A minibinder for a CheB-type methylesterase domain

The target, a CheB-type methylesterase domain-containing protein from Spirochaetota: MKYDFVSIILTAGGPKALYQIIDQFEPDFPLPVLFLSSLPPTFDDMFVQIVSEKSQLPISVVEHKTFLKREMLVSKAGYYFQVSKNKELNIKKIEPDKCFINEFIKDSYSNNLNFITIILAGMLISDQILEACSFLKEKNYPILVQDIYSNPNIQLQYEDSLPAKIIENNSYTHKIPLEKIVPALNQLIL

The starting binder, 88 residues long: MKYENIEELKKSLRKQIDLLEKFLKRMEKDENVDEEALDFIFELLEQKKKEVEEELKNDPSFQEFLERVNELLELYREIRRRARRRRR

The two are predicted to dock like this:
């Protein structure tokens, strides 16, 4: 199966996990990588500078309509991504009463896009994420969840986390230790 | 992170610690601190502290790196205390 992009779900706490693995993405990584994050307004500049120092791929904040391209992309604070059927990348304002991650997933599916979802350690911000992941699994979309239980030194607060709930609900296709997520991703897209 | 030698690791650590310091000092000057950004900085400082403790414990520069990271953690705590007082 040929994939259009990789999405990485980043909730509160997730940037720490991303930082640990970001340098494993080789410069020739073949797909766009979209960060699904509700970054604070002051975070865009800081996130890009700190993670970019370690990343081998360019990381850009998307402030207006563009196209999917082979780099790492994060929406400006307060906005989330919308990918059209012709692979234009739009940004839409986050609505307070909706889970933007669920909206992104449903929109991308209805636009016939093929994508991989990566779930890193972070807070569960809405049960709708769990529903969206179950939907993707039912449709045979890959979902790579960080196996937070593979490290005996991980603090118990991960038990209330998004990965913990995804694992508990069996709403994933691959459960993978953090340091092996990018290698597994590379195998999947071959 | 895997580095081929200790000097490359120290160079990378210094660059990252410099960035963390830059953003903490910017936040120190702000009246309304973004607490989620502050938490991200804290998490990275904790990661750098672990990396220093695990990778540099036998290197002559160990105490210098550890002291610098601990100084930045103290700056973080001061910023956090100020943010809590302003919310109340």
């Amino acid at each position: 199966m040929k994939y259009d992009f990789v999405s990485i779900i980043l909730t509160a706490g997730g940037p720490k996990a991303l930082y640990q693995i970001i340098d494993q993405f080789e410069p020739d990584f073949p797909l766009p990588v979209l960060f699904l994050s509700s970054l604070p307004p002051t975070f865009d500049d800081m996130f890009v500078q700190i993670v970019s120092e370690k990343s081998q791929l360019p990381i850009s904040v998307v402030e207006h309509k563009t196209f999917l391209k082979r780099e790492m992309l994060v929406s400006k604070a307060g906005y989330y991504f919308q990918v059209s059927k012709n692979k234009e990348l739009n940004i839409k304002k986050i609505e307070p009463d909706k889970c933007f991650i669920n909206e992104f997933i449903k929109d991308s599916y209805s636009n016939n896009l093929n994508f991989i979802t990566i779930i890193l350690a972070g807070m569960l911000i809405s049960d709708q994420i769990l529903e969206a992941c179950s939907f993707l699994k039912e449709k045979n979309y890959p979902i790579l969840v960080q196996d937070i239980y593979s490290n005996p030194n991980i603090q118990l607060q991960y038990e209330d986390s998004l990965p913990a709930k995804i694992i508990e609900n069996n709403s994933y296709t691959h459960k993978i230790p953090l340091e092996k997520i990018v290698p597994a991703l590379n195998q999947l897209i071959l | 992170m895997k580095y081929e030698n200790i000097e490359e690791l120290k160079k990378s650590l210094r660059k990252q610690i410099d960035l963390l310091e830059k953003f903490l000092k910017r936040m120190e000057k702000d009246e309304n601190v973004d607490e989620e950004a502050l938490d991200f900085i804290f998490e990275l400082l904790e990661q750098k502290k672990k990396e220093v403790e695990e990778e540099l414990k036998n290197d002559p520069s160990f105490q210098e790196f550890l002291e610098r990271v601990n100084e930045l953690l103290e700056l973080y705590r001061e910023i956090r205390r100020r943010a809590r007082r302003r919310r109340r």

The site is mostly helical. One stretch of the target presents Pro15, Lys16, Tyr19 and Gln20, and another runs from Thr42 to Glu53, with hydrophobic Phe43, Met46 and Ile50 bordered by polar Asp45, Gln49 and Glu53. The binder lays its first two helices against this surface. All structures and outcomes here are predictions from a structural model, and none has been measured. Each step modifies the reference, the best design so far, which initially is the starting binder.

Step 1 is Met1Trp + Met27Tyr. The binder's Met1 is off the interface, and its Met27, on helix 1, grazes target Met46. Binding holds steady in the model, so the reference stays. Tyr27 hydrogen-bonds to target Thr42, but polar contacts from binder Lys15, Gln16 and Asp34 disappear, perhaps cancelling the gain.

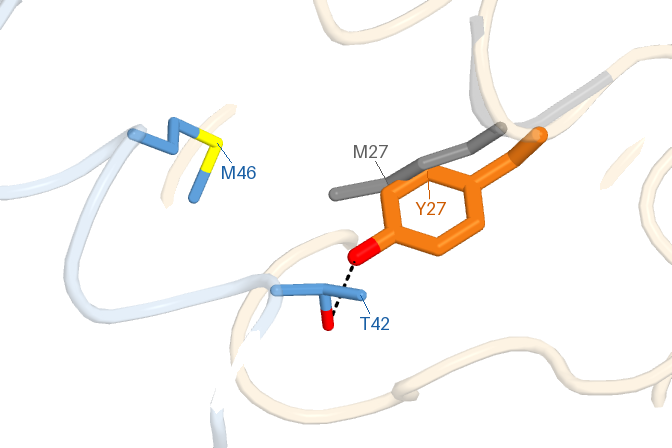
Met27Tyr near target Thr42 and Met46, with the old side chain gray, the new one orange and target residues blue. These views use one predicted model apiece and draw its polar contacts as dashes; the discussion ignores those that don't recur across predictions.

Step 2 is Asp34Ser + Tyr76Ala. Binder Asp34, in a loop, rests on target Pro40 and hydrogen-bonds to Thr42, while binder Tyr76, on helix 3, has no lasting contact. This is a probable wash, and neither is kept. Ser34 gives up the aspartate's contacts, which suggests they contribute little.

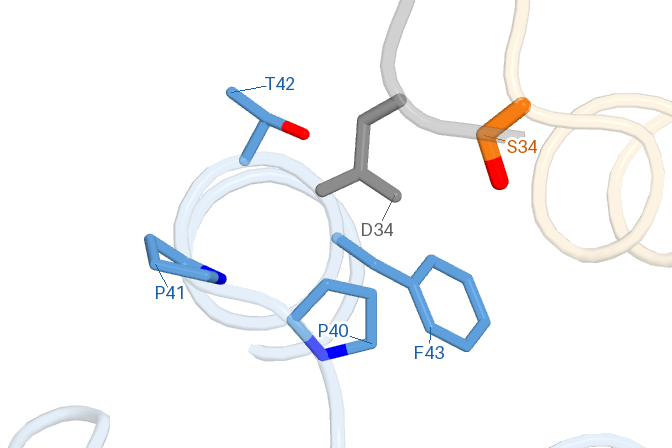
Asp34Ser beside target Pro40, Thr42 and Phe43.

Step 3 is Asn32Asp, at a binder loop position clear of the target. With it in place, predicted affinity holds and the reference stands. The new carboxylate finds no partner either.

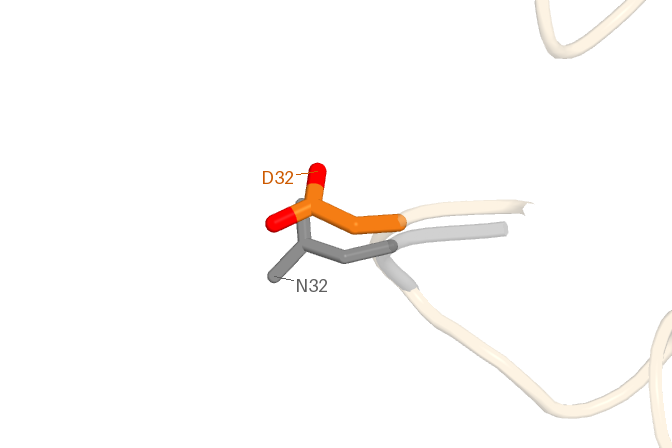
Asn32Asp, with no target residue near enough to draw.

Step 4 is Phe23Gln + Leu44Phe. Binder Phe23, on helix 1, lies against target Met46, Gln49 and Ile50, and binder Leu44, on helix 2, meets target Tyr19 and Ile50. The pair leaves the modelled hold looser and is dropped. The binder can no longer be placed reliably, so any reason is a guess: glutamine may cover the hydrophobic patch poorly, or the ring at 44 may crowd it.

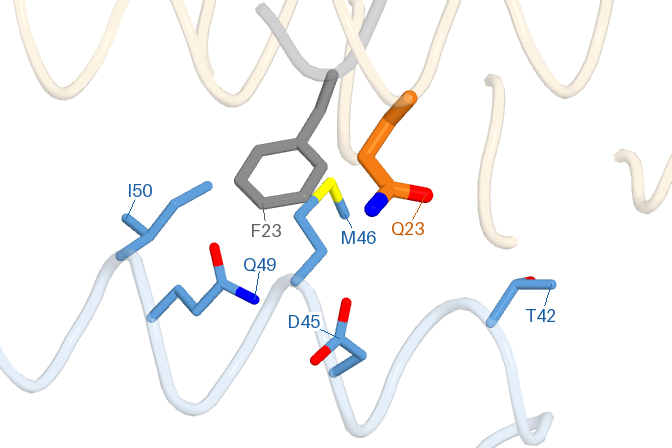
Phe23Gln facing target Met46, Gln49 and Ile50.

Step 5 is Leu19Phe + Lys22Met, both on helix 1. The leucine touches target Ile50 and Glu53, and the lysine hydrogen-bonds to target Gln49. Predicted binding heads sharply downward, and the reference is unchanged. No dependable pose emerges. Methionine cannot replace the lysine's hydrogen bond, and phenylalanine may be too bulky.

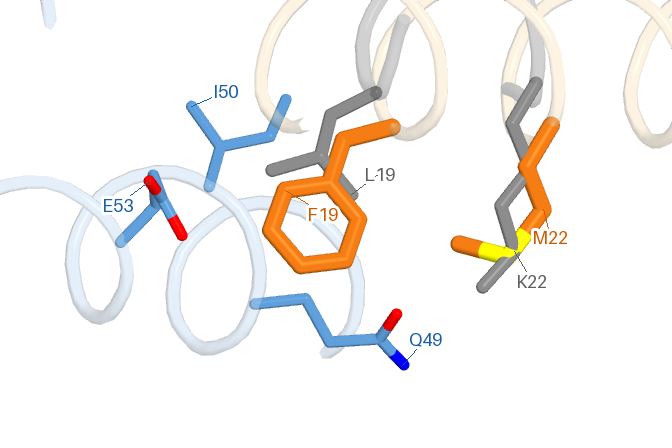
Leu19Phe + Lys22Met near target Gln49, Ile50 and Glu53.

Step 6 tries Gln16Arg + Glu36Arg. Binder Gln16, on helix 1, contacts target Tyr19 and Glu53 and hydrogen-bonds to Tyr19 and the Ile50 backbone. Binder Glu36, on helix 2, just brushes target Pro40. Binding drops in the model, so both are discarded. The pose is uncertain, though either large cation could be hard to accommodate.

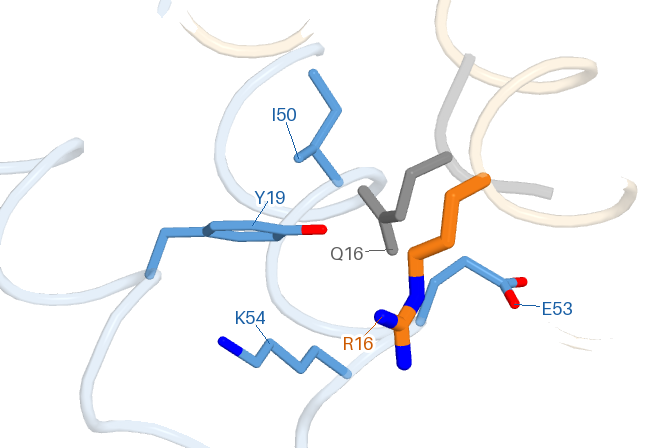
Gln16Arg among target Tyr19, Ile50, Glu53 and Lys54.

Step 7 is Met1Asp + Phe40Leu. Binder Met1 makes no contact, whereas binder Phe40, on helix 2, nestles among target Pro15, Phe43, Met46 and Ile50. The result is a probable impairment and is set aside. The placement is again unreliable. I suspect leucine underfills this hollow, though the two substitutions are not separated.

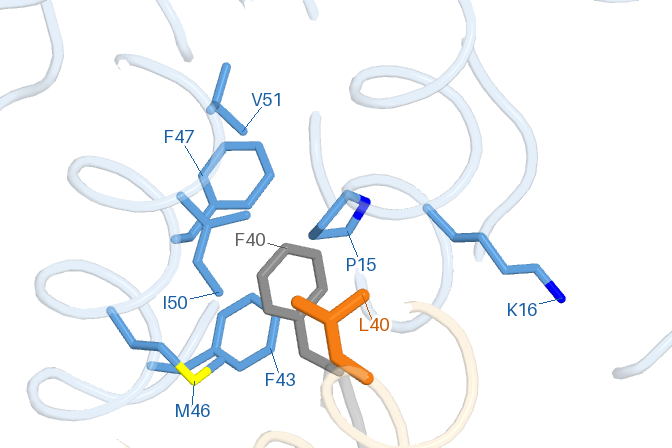
Phe40Leu among target Pro15, Phe43, Met46 and Ile50.

Step 8 is Gln16Asn + Phe23Asp, changing the binder's contacts with target Tyr19 and Glu53 and with target Met46, Gln49 and Ile50, respectively. When these go in, predicted affinity falls steeply, and the reference stays. There is no trustworthy pose, but asparagine may fall short of its partners, and a carboxylate against methionine and isoleucine should be costly.

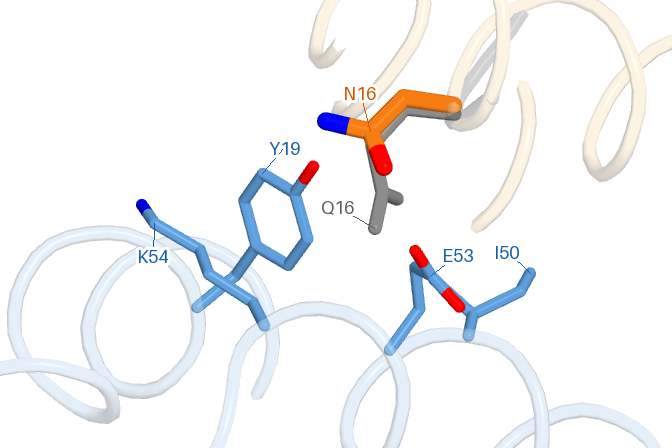
Gln16Asn near target Tyr19, Ile50 and Glu53, with the variant laid onto the earlier design's pose.

Step 9 is Phe23Lys + Phe40Tyr, replacing both binder rings that meet target Met46 and Ile50. The computed hold is far looser, and neither is retained. The model settles on no clear arrangement. Plausibly this greasy surface resists a charge, a hydroxyl or both.

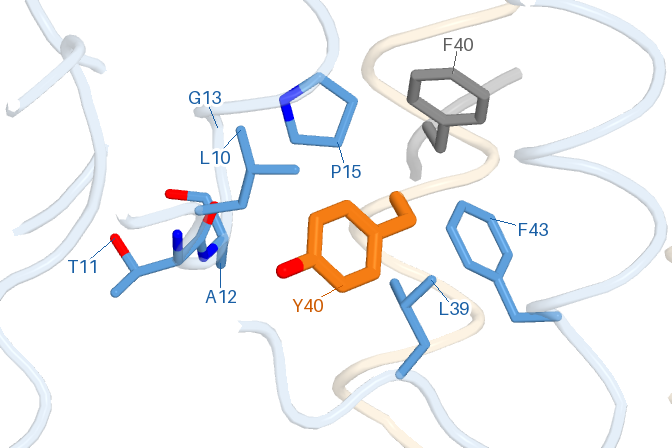
Phe40Tyr near target Ala12, Gly13, Pro15 and Phe43.

Step 10 is Lys2Arg + Gln16Met. Binder Lys2 is away from the interface, and binder Gln16 hydrogen-bonds to target Tyr19 and the Ile50 backbone. Predicted binding moves upward, making this the new reference. Arg2 touches nothing, while Met16 packs against target Tyr19 and Ile50. Binder Glu36 gains a hydrogen bond to the target's Gly13 backbone, and binder Lys48 lets go of target Tyr19. Methionine is the likelier contributor, perhaps because a flexible, nonpolar chain suits this spot better than the polar ones tried.

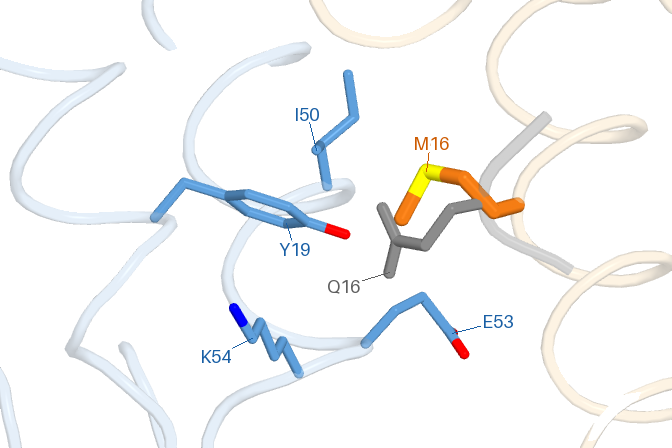
Gln16Met beside target Tyr19, Ile50 and Glu53.

Step 11 tries Leu19Asn + Ile41Leu. In this reference, binder Leu19 leans on target Gln49 and Glu53, and binder Ile41, on helix 2, on target Met46. Modelled binding drops, so the pair is rejected. Leu41 still meets the methionine, but Asn19 hardly reaches either partner, pointing to lost packing at 19.

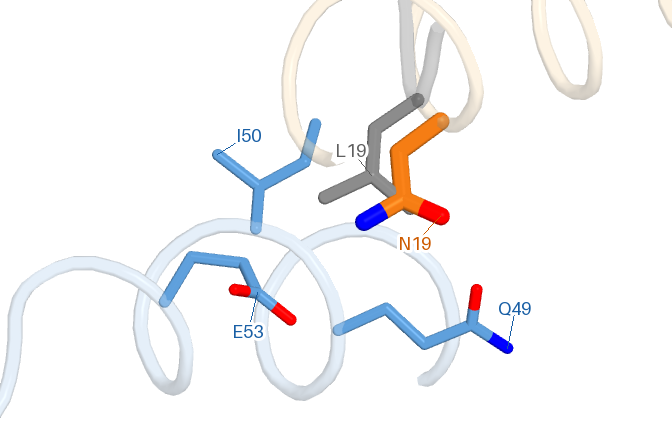
Leu19Asn near target Gln49, Ile50 and Glu53.

Step 12 is Phe23Leu + Leu44Tyr. The old side chains share target Ile50, with the phenylalanine also covering target Met46 and Gln49 and the leucine target Tyr19. A large impairment is predicted, and the reference stands. No pose is secure. Hydrophobicity alone may not suffice at 23, or, as in step 4, a ring may not fit at 44.

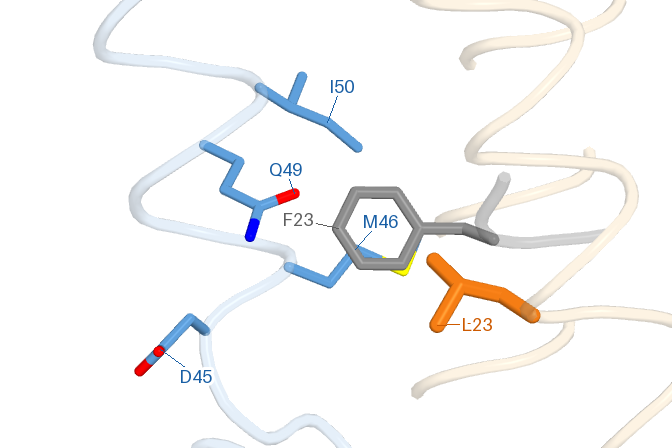
Phe23Leu facing target Met46, Gln49 and Ile50.

Step 13 is Lys15Arg + Glu43Phe. Binder Lys15, on helix 1, now only skims target Glu53, and binder Glu43, on helix 2, forms a salt bridge with target Lys16. With both substitutions, predicted affinity rises, and this becomes the reference. Arg15 packs and forms a salt bridge with target Glu53, the new ring at 43 lies on target Lys16 and Gln20, and binder Phe40 picks up target Tyr19. Arginine's reach and the ring's cover of aliphatic side-chain carbons may both help.

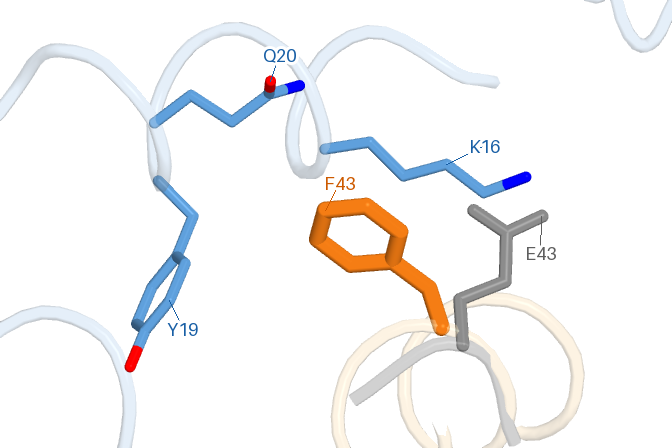
Glu43Phe beside target Lys16, Tyr19 and Gln20.

Step 14 is Arg15Lys + Phe40Tyr, altering the binder's salt bridge to target Glu53 and its ring in the hollow by target Pro15, Tyr19 and Ile50. The predicted hold is looser, so neither carries forward. Lys15 touches the glutamate without the salt bridge. Tyr40 keeps most of its neighbors but loses target Tyr19, as does binder Met16. Either substitution could be responsible.

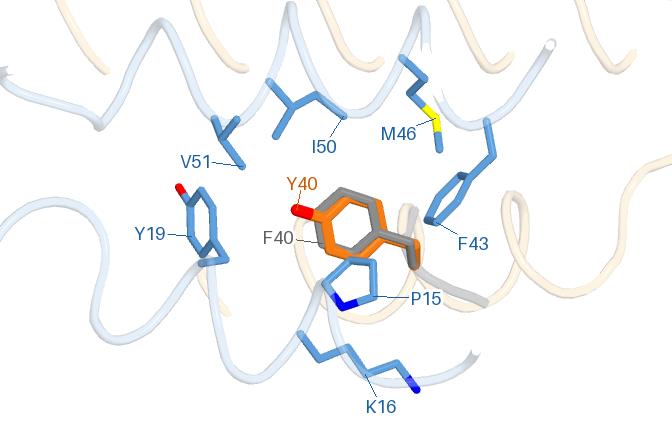
Phe40Tyr among target Pro15, Lys16, Tyr19, Phe43, Met46 and Ile50.

Step 15 is Leu44Val alone, where the binder meets target Tyr19 and Ile50. The computed direction is upward, giving a new reference. Valine keeps both partners, and binder Leu20 now reaches target Ile50, although binder Leu19 loses target Glu53. A smaller side chain may let the helices settle closer, which would also fit the poorer variants carrying rings here.

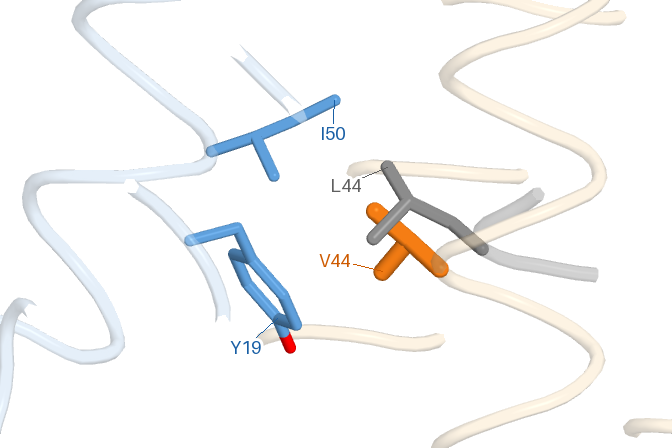
Leu44Val against target Tyr19 and Ile50.

Step 16 tries Gln47Glu + Asn58Glu, on helix 2 and in a loop, where the reference has no persistent target contact. Binding holds steady in the model, and the pair is not adopted. Glu58 stays free, but Glu47 packs on and hydrogen-bonds to target Tyr19 and forms a salt bridge with target Lys54. The contacts do not explain why this brings no gain.

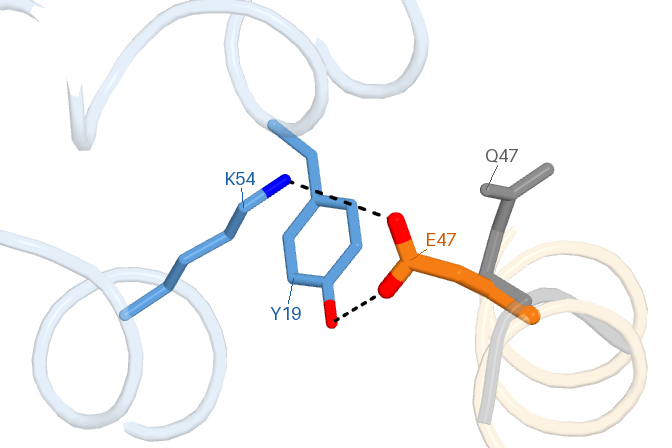
Gln47Glu near target Tyr19 and Lys54.

Step 17 is Met27Phe, at a binder position that by now makes no stable contact. It is a probable wash and is left out. The ring reaches target Met46, but binder Ala37 loses that residue and binder Phe23 shifts from target Ile50 toward Asp45, so the packing seems merely redistributed.

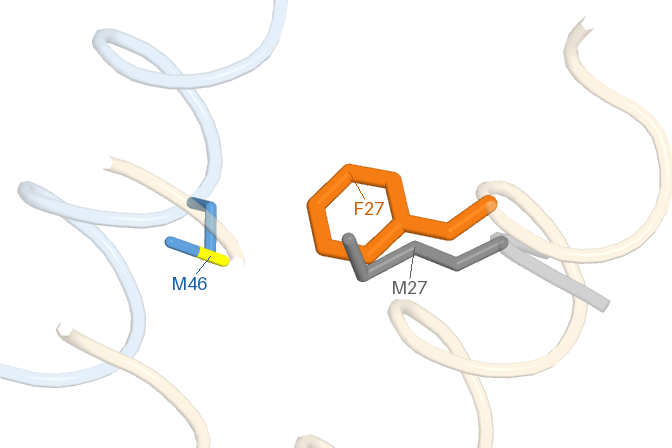
Met27Phe beside target Met46.

The best design is the reference from step 15, carrying Lys2Arg + Lys15Arg + Gln16Met + Glu43Phe + Leu44Val. It is predicted to bind far better than the start, with a confidently modelled interface.

Its sequence: MRYENIEELKKSLRRMIDLLEKFLKRMEKDENVDEEALDFIFFVLEQKKKEVEEELKNDPSFQEFLERVNELLELYREIRRRARRRRR

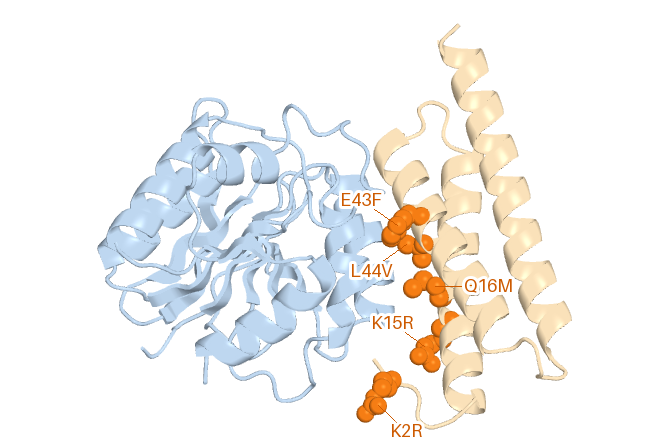
The final complex, target pale blue and binder pale orange, with side chains that differ from the start as orange spheres.

The predictions favor a closely fitted hydrophobic core over the target's Tyr19, Phe43, Met46 and Ile50. On the binder, that means phenylalanine at 23 and 40, methionine at 16, leucine at 19 and 20, and a compact valine at 44, supported by Ala37 and Ile41. At the rim, the favored design pairs binder Arg15, Arg26 and Asp39 with target Glu53, Asp45 and Lys16, respectively, and lays a ring at binder position 43 over target Lys16 and Gln20.

The models disfavor variants that replace either core phenylalanine, put a ring at binder position 44, or bring polar or oversized side chains to 16 and 19, although these all came in pairs and individual blame is uncertain. Extra contacts from binder positions 27 and 47 bring no predicted benefit.